Side-chain swaps in a minibinder against PhaE

The target, poly(3-hydroxyalkanoate) polymerase subunit PhaE from Alphaproteobacteria: MNKPSTEGGGASTELRITVWQFVRIMVQLETVARARGRAKAPTVFADWRSAWTEIDRTLTRLADSDADAFSDLMMNQEVVVRCRDRNQVNEVTRAIENVMNQLDQQIRAVRGEAKAEEELRFERRELNALLKHMRKTGRGGPAARSTAAKAAATRAAGGPPKNASPPRRGRGRKG

The starting design, a 64-residue minibinder: MTKEERRKEREEYKKTYKRNRSEQTKEIILDIYKIFREAFKNDSPDDGELQDKLDRRYDKFRRR

Here is the predicted structure of the unmutated complex.
């Protein structure tokens, strides 16, 4: 087992998201942390910050030397992160909602540029699927959330898609 | 061609599409990353050590 979801007993939720989604979520979490002060900062921000050092090394290397490889890494590479409990699921959900709002503004800003608009709308559809998953996960109690985390981890291997496109049927072997 | 095979071809097309992005999308991606770096700049414990790692070829990061 790759990265543990706590199956059968835990309240944690494992997420497989693109680096782009991770970076945008972290920016939102940092914004909240700065606005609220350290004592009231989202707890998931501290947990995910330590994972960032690994991602930042590769991104910084590519950002100045290979714009295409940089974009590919941001948009296609995935990271596995974890929400320890329902509170962290809800913190991430709120961050995703804020990213959705920013994406809508960016889509409007590139209106008239058909390719850029299509690219951003694709990313919006992907993020909306994640948002729906997170909202569903955040509604359950500990037992329901544990079941949902197990189903989500199994489903990441071949379950229903998070976006509107037809399901990626390679359950568990999509990768 | 089966229905599942058609879906897989569509997913592969989407991956290729994401790699060959418009210049405007690439600028947005880079701008978001720059904001992210600024947000975490003061939390980096050792910019000098990270800079040394970033100066090596594609397995490096750049912070300065």
């Amino acid at each position: 087992m790759n990265k543990p979801s706590t199956e059968g007993g835990g309240a944690s939720t494992e997420l497989r998201i693109t680096v782009w989604q991770f970076v945008r979520i972290m920016v939102q979490l940092e914004t909240v942390a700065r606005a609220r002060g350290r004592a009231k900062a989202p707890t998931v921000f501290a947990d995910w910050r330590s994972a960032w050092t690994e991602i930042d090394r590769t991104l910084t290397r590519l950002a100045d030397s290979d714009a295409d490889a940089f974009s590919d890494l941001m948009m296609n590479q995935e990271v596995v992160v974890r929400c320890r409990d329902r509170n962290q699921v809800n913190e991430v959900t709120r961050a995703i909602e804020n990213v959705m709002n920013q994406l809508d503004q960016q889509i409007r800003a590139v209106r008239g540029e058909a390719k850029a608009e299509e690219e951003l709308r694709f990313e919006r559809r992907e993020l909306n699927a994640l948002l729906k998953h997170m909202r569903k996960t955040g509604r359950g109690g500990p037992a329901a959330r544990s079941t949902a985390a197990k189903a989500a981890a199994t489903r990441a291997a071949g379950g229903p898609p998070k976006n509107a496109s037809p399901p990626r049927r390679g359950r568990g072997r999509k990768g | 061609m089966t229905k599942e095979e058609r879906r897989k071809e569509r997913e592969e097309y989407k991956k290729t599409y994401k790699r060959n992005r418009s210049e405007q999308t690439k600028e947005i991606i880079l701008d978001i990353y720059k904001i992210f770096r600024e947000a975490f700049k003061n939390d980096s414990p050792d910019d000098g050590e990270l800079q040394d790692k970033l100066d090596r070829r594609y397995d490096k990061f750049r912070r300065r």

The site was mostly helical. It offered hydrophobic target residues such as W20, V27, W52, F70, M74 and M75, alongside charged ones such as E30, R34, D56, K115 and E119. The binder faced it mainly with its second helix, the preceding loop and the end of its first helix.

All structures and binding effects here came from modelling, so none is an experimental result. Each trial was compared with the working design, meaning the best up to that point. Swaps always refer to the binder, and target residues are labelled as such.

Trial 1. E11N+K26R was predicted to impair binding. E11 had no steady contact, while K26 had formed a salt bridge with target D68. Arginine kept the positive charge, yet the variant could not be placed reliably, leaving no new contacts to explain the loss.

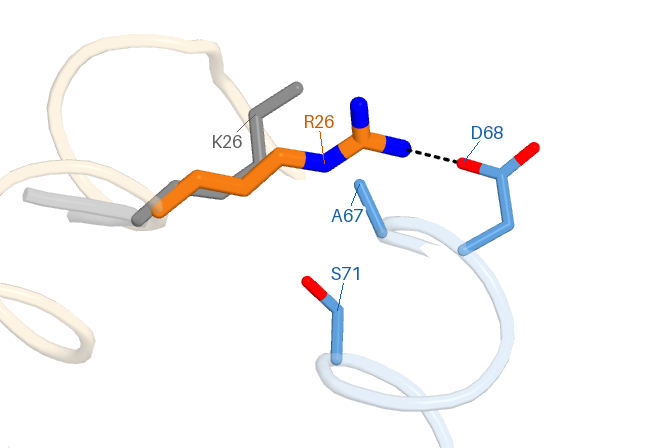
K26R near target A67, D68 and S71, with the old side chain in gray, the new one in orange and target residues in blue. These views use one predicted model apiece and draw its polar contacts as dashes; the discussion ignores those that don't recur across predictions.

Trial 2. With R21N+S22N+F61R, predicted affinity fell. R21 had paired with target D72 and lain against target S71, M75 and E119, S22 had hydrogen-bonded to target E119 through both backbone and side chain, and F61 had no stable partner. The new binding mode was uncertain, but disturbing that loop was a plausible cause.

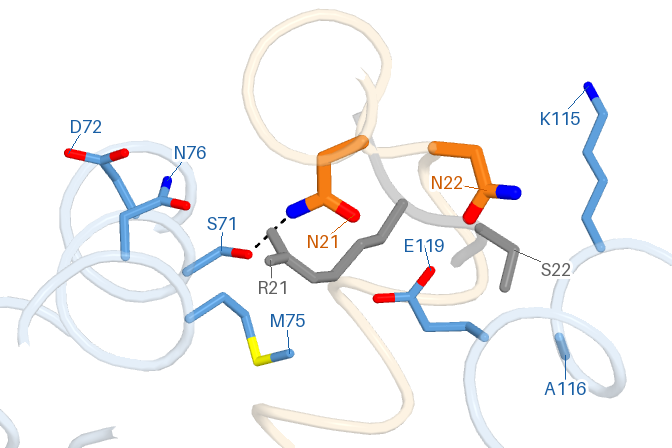
R21N and S22N with target S71, D72, M75, K115 and E119.

Trial 3. S22H+K26Y+I29Y was expected to hurt. It removed the serine that bonded to target E119, the charge facing target D68, and an isoleucine nestled among target W20, F70, M74 and M75. Crowding by the new rings was possible, though no dependable pose emerged to show it.

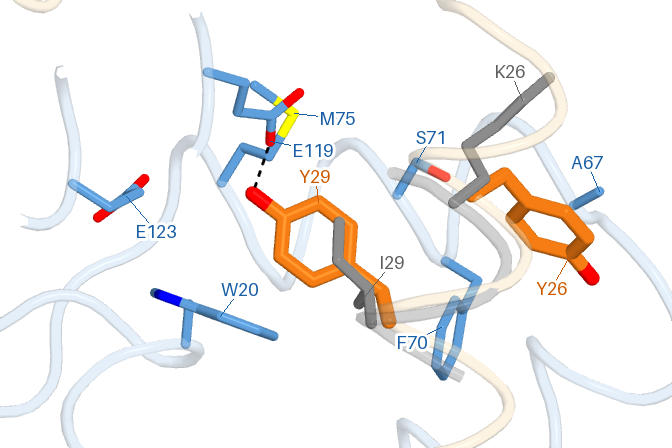
I29Y and K26Y with target W20, A67, F70, S71 and M75.

Trial 4. Predicted affinity decreased with K14R+S22T+I29Y, again without a trustworthy pose. K14 had only grazed target F122, so suspicion fell on the better-connected positions 22 and 29. Threonine kept a hydroxyl but added a branch, and tyrosine brought a large, polar-tipped ring to a hydrophobic patch.

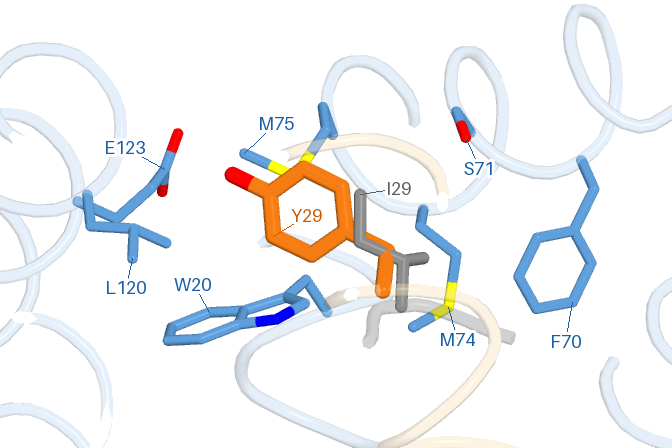
I29Y among target W20, F70, M74, M75 and E123.

Trial 5. N20L+Y33F was predicted to be harmless, though no improvement, and was not kept. Position 20 lost its backbone hydrogen bond to target K115. F33 gave up the tyrosine's hydrogen bonds to target D56 and T60 but still sat against target W52, L59, T60, A63 and F70. The pose shifted, and new contacts, including binder I28 against target Q106, may have compensated.

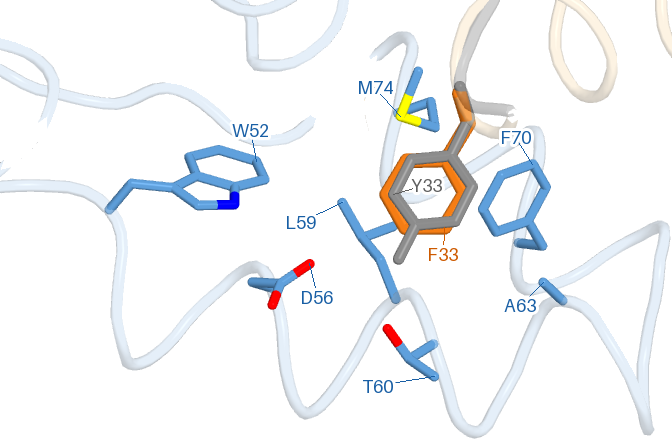
Y33F with target W52, D56, L59, T60, A63 and F70.

Trial 6. L50M+R62K left predicted affinity about the same. Neither position held a steady contact before or after, consistent with that result, although the pose moved and binder I32 came away from target W20. The starting design remained the working design.

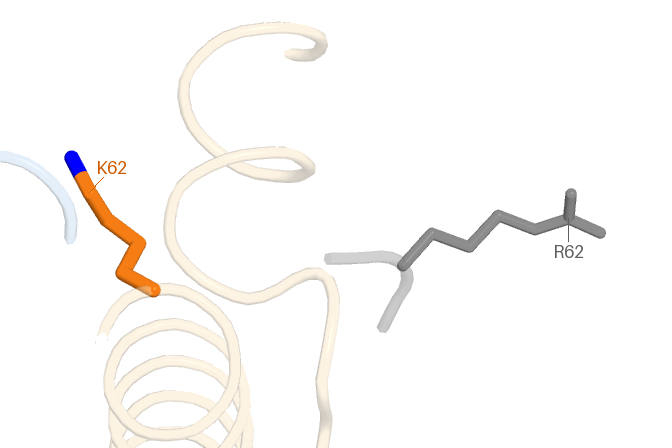
R62K, with the old binder laid onto the new pose and no target residue close enough to draw.

Trial 7. A39Y+Y58F was predicted to improve binding and became the working design. A39 had offered only a backbone hydrogen bond to target R34. Y39 kept it, lay across target V27, E30 and R34, and hydrogen-bonded to target T31. Position 58, previously unengaged, now met target Q106, A109 and V110, a partly nonpolar surface suited to phenylalanine. Both swaps added contact and the pose shifted, so the credit could not be divided.

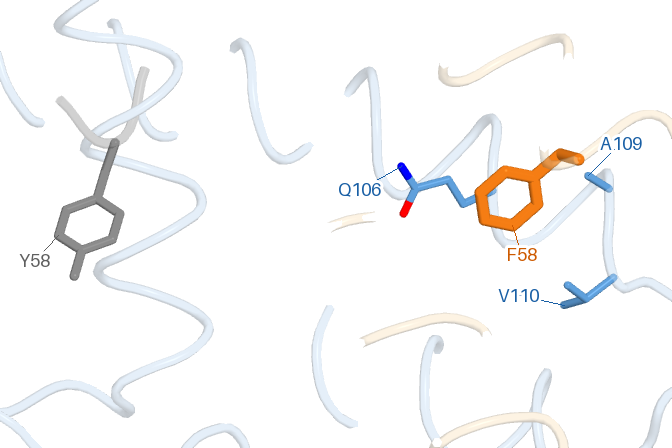
Y58F with target Q106, A109 and V110, the old binder laid onto the new pose.

Trial 8. Predicted affinity fell sharply with L54A+R64M. L54 had brushed target Q102 and Q106, and R64 had formed a salt bridge with target E113. No reliable pose was found. Losing the charge pair may have mattered, or the smaller alanine may have loosened the binder's own helix packing.

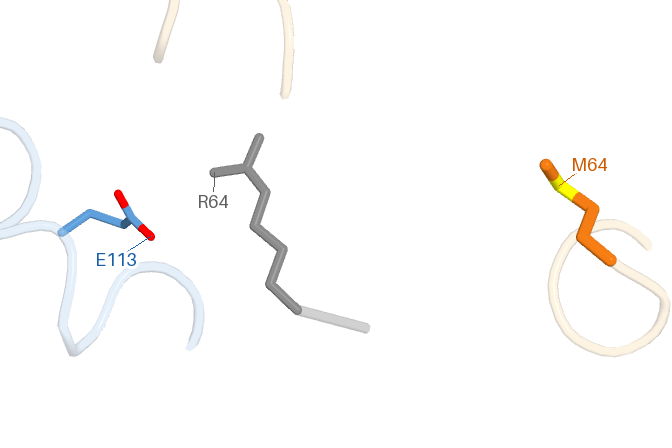
R64M near target E113, with the variant laid onto the earlier design's pose.

Trial 9. Y39R+L50F was predicted to be harmful. R39 kept the backbone bond to target R34 but lost the tyrosine's packing and its hydrogen bond to target T31. It also placed a positive charge beside target R34. Those costs probably outweighed F50's firmer contact with target V27.

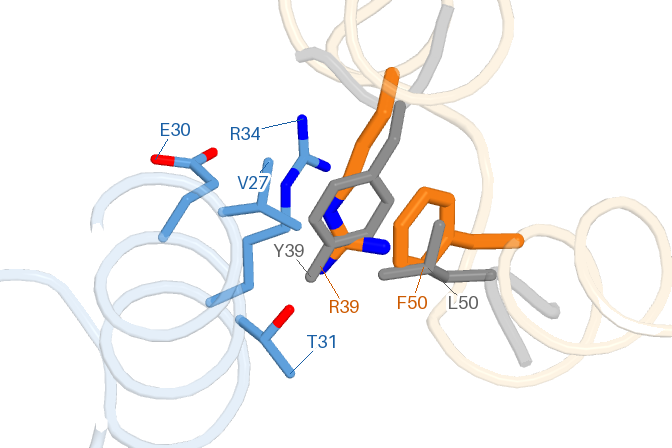
Y39R and L50F with target V27, E30, T31 and R34.

Trial 10. N42L+P45V+L50I made little difference to predicted affinity and was set aside. Position 42 kept its hydrogen bond to target R34, which used the backbone and so needed no particular side chain. Position 45 traded packing against that arginine for a backbone bond, and position 50 lost only faint contacts.

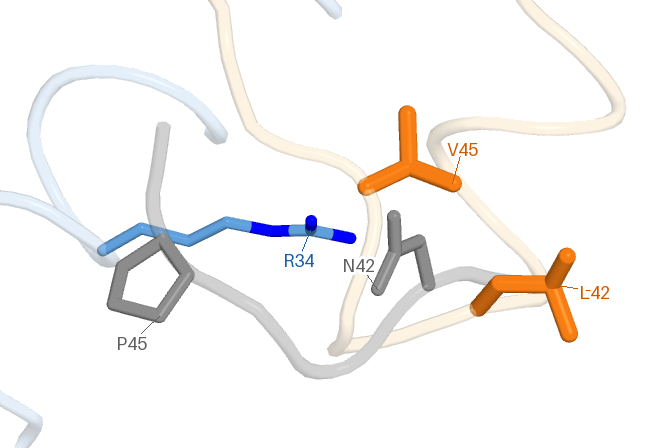
N42L and P45V beside target R34.

Trial 11. Predicted affinity rose with R10V+K18R, and both swaps were carried forward. R10 had sat near the like charge of target R125, whereas V10 made no steady contact. K18 had rested against target N76, while R18 lay along target M75 and formed a salt bridge with target E126. Relieving repulsion and gaining a charge pair could each have contributed.

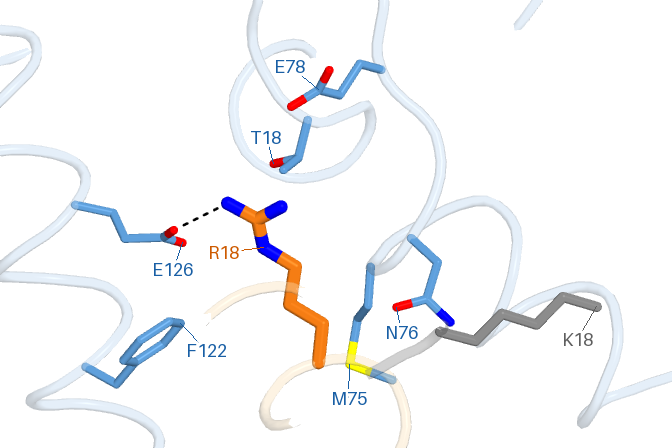
K18R with target M75, N76, F122 and E126, the old binder laid onto the new pose.

Trial 12. F40R+K41N+D43P was expected to help and gave the next working design. F40 had leaned on target V27, E30 and W52. R40 still touched target W52, but also formed salt bridges with target E30 and D56 and a backbone bond to target R34. Arginine's long stem and charged tip suited an aromatic residue flanked by acids. N41 and P43 had no steady contacts, though they could have influenced the local shape.

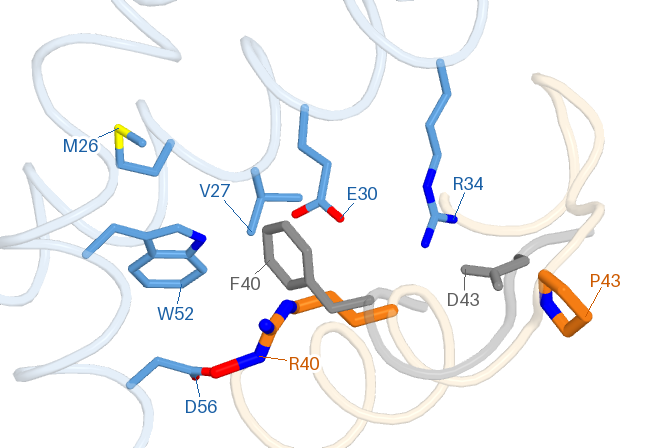
F40R and D43P with target V27, E30, R34, W52 and D56.

Trial 13. L50M+R62M was predicted to neither help nor hurt, and was not adopted. M50 settled against target V27, while position 62 loosened its contact with target A109. Elsewhere, binder R37 gained a hydrogen bond to the backbone of target T60, but binder R18 lost its salt bridge with target E126, among other changes that may have cancelled out.

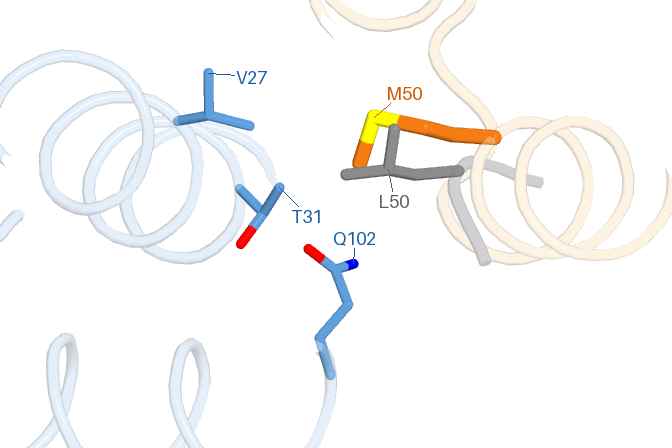
L50M with target V27, T31 and Q102.

Trial 14. With R21M+T25Q+F36Y, predicted affinity increased, and the working design took all three. M21 gave up a salt bridge with target E123 but kept touching target M75 and E119 and added target F122. Q25 stayed against target E119 without the threonine's hydrogen bond. Y36 retained the ring's contacts with target V23, R24 and V27, reached target W20, and hydrogen-bonded to target R24. Broader packing may have outweighed the lost polar contacts, though no swap was tested alone.

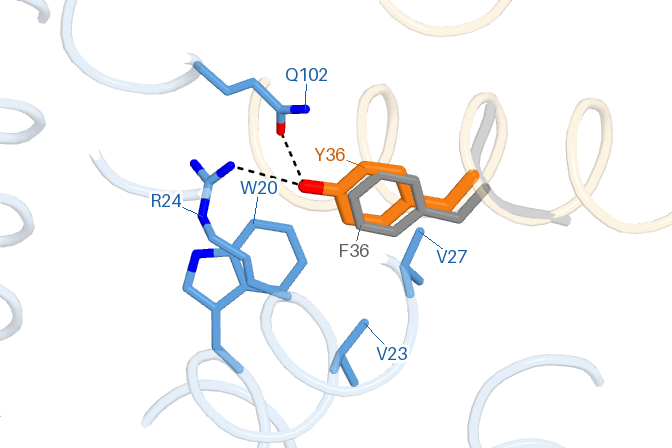
F36Y with target W20, V23, R24 and V27.

Trial 15. K14Q+S22E+R37K was predicted to impair binding severely. Position 14 lost contact with target F122. E22 touched target M75 instead of bonding to target E119, whose negative charge may have repelled it. K37, although still positive, lost the arginine's salt bridge with target D64 and its hydrogen bond to the backbone of target T60. Binder Y17 also came away from target E119 and F122.

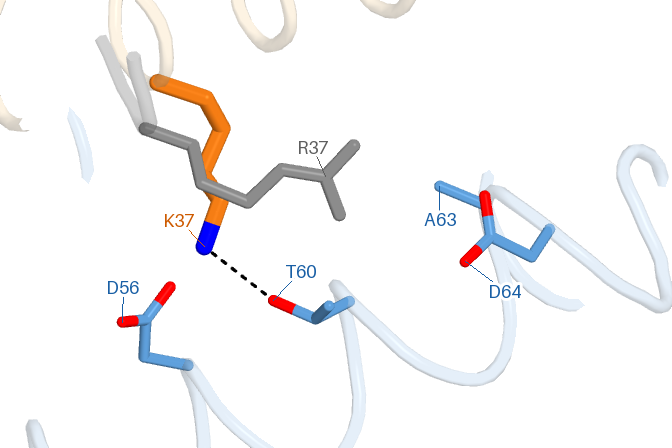
R37K with target D56, T60, A63 and D64.

Trial 16. K14R+K15R+T16Y was expected to hurt. R14 stayed against target F122 and gained salt bridges with target E78 and E126, while positions 15 and 16 remained unengaged. However, binder R18 and M21 both lost contact with target F122. The new charge pairs may have come at the expense of that packing.

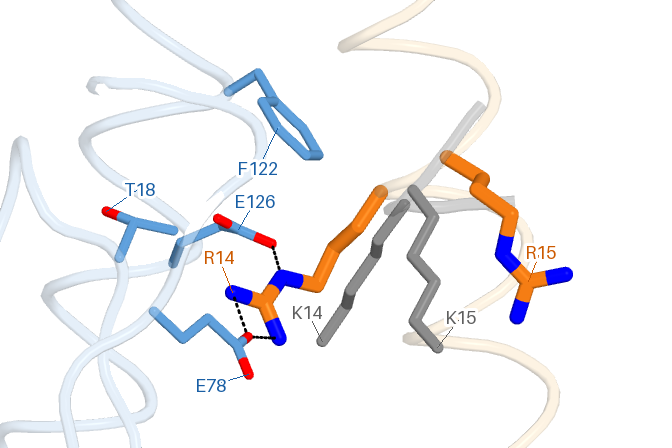
K14R and K15R with target T18, E78, F122 and E126.

Trial 17. Predicted affinity dropped steeply with K14R+I29Y+Y33F. R14 exchanged contact with target F122 for a salt bridge with target E126, which binder R18 lost. Y29 kept the isoleucine's neighbours and added a hydrogen bond to target E123, while F33 lost the bonds to target D56 and T60. Y33F had been tolerated in trial 5, on an earlier design, so the missing hydroxyl was not clearly responsible. Every variant carrying I29Y fared worse, but always with other swaps present.

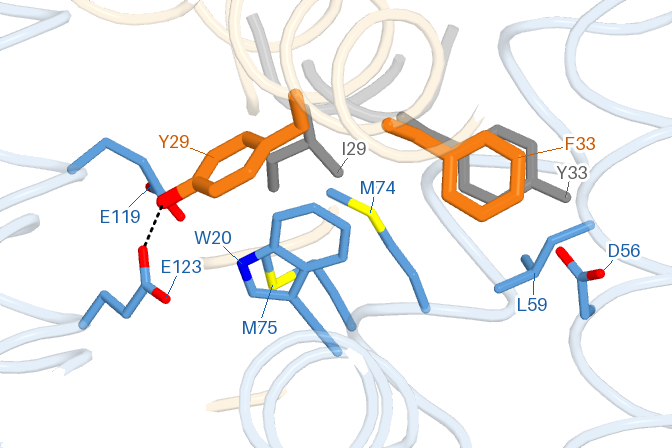
Y33F and I29Y with target W20, D56, L59, M74, M75 and E123.

Trial 18. R40I+Q51D was predicted to be very harmful. I40 touched target V27, E30 and W52, much as phenylalanine once had, but could not form the salt bridges with target E30 and D56. D51 lost the glutamine's hydrogen bond to target Q105. Together with trial 12, this suggested that charge mattered at position 40, though neither trial isolated it.

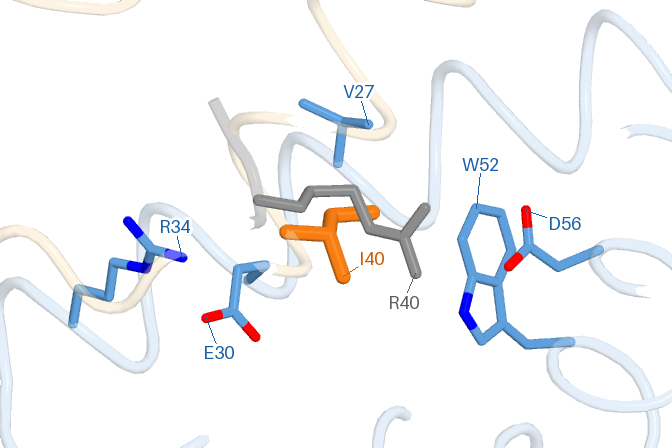
R40I with target V27, E30, R34, W52 and D56.

Trial 19. K15R+Y17L lowered predicted affinity. R15 merely skimmed target N76. L17 still touched target F122 but lost the tyrosine's hydrogen bond to target E118 and its contact with target E119, and binder R18 also slipped off target F122. The shorter, hydroxyl-free side chain at 17 was the likelier cause.

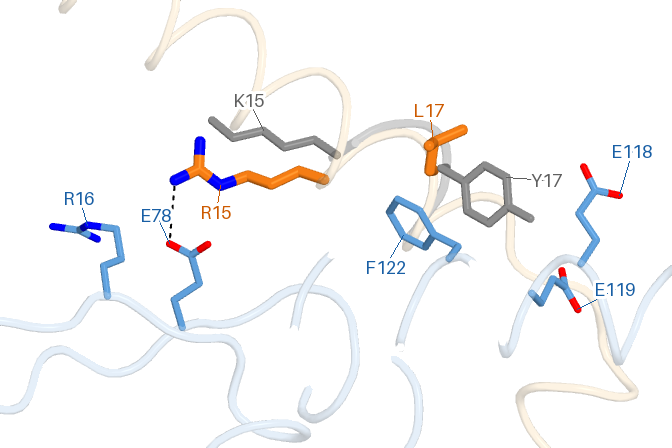
Y17L and K15R with target E78, E118, E119 and F122.

The best design overall came from trial 14 and carried R10V+K18R+R21M+T25Q+F36Y+A39Y+F40R+K41N+D43P+Y58F. Its interface was modelled with confidence, and it was predicted to bind far better than the start.

The final sequence: MTKEERRKEVEEYKKTYRRNMSEQQKEIILDIYKIYREYRNNPSPDDGELQDKLDRRFDKFRRR

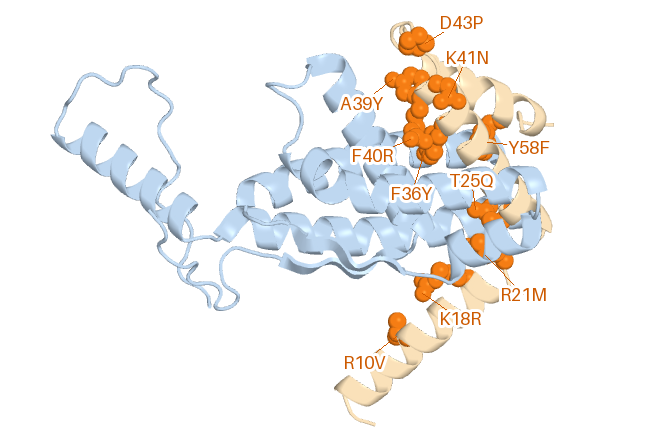
The final complex, with the target in pale blue, the binder in pale orange and side chains that differ from the start as orange spheres.

The predictions favored a hydrophobic centre on the binder's second helix: I29 against target W20, M74 and M75, an aromatic ring at 33 against target L59, A63 and F70, and Y36 against target W20, V23 and V27. Tyrosine at 39 and phenylalanine at 58 extended the interface to target T31 and to target A109 and V110.

Around that centre, they favored arginines facing acids: binder R18 with target E126, R37 with target D64, and R40 with target E30 and D56. At the first helix and loop, they favored binder Y17 and M21 against target F122, with a small serine at 22 bonding to target E119. Binder position 50 tolerated methionine or isoleucine without a net gain.

Since swaps always came in groups, the cautions are inferences. The predictions argued against replacing binder S22 or Y17, putting tyrosine at 29, removing the arginines at 37 and 40, placing a positive charge at 39 beside target R34, and gaining salt bridges at the cost of packing around target F122.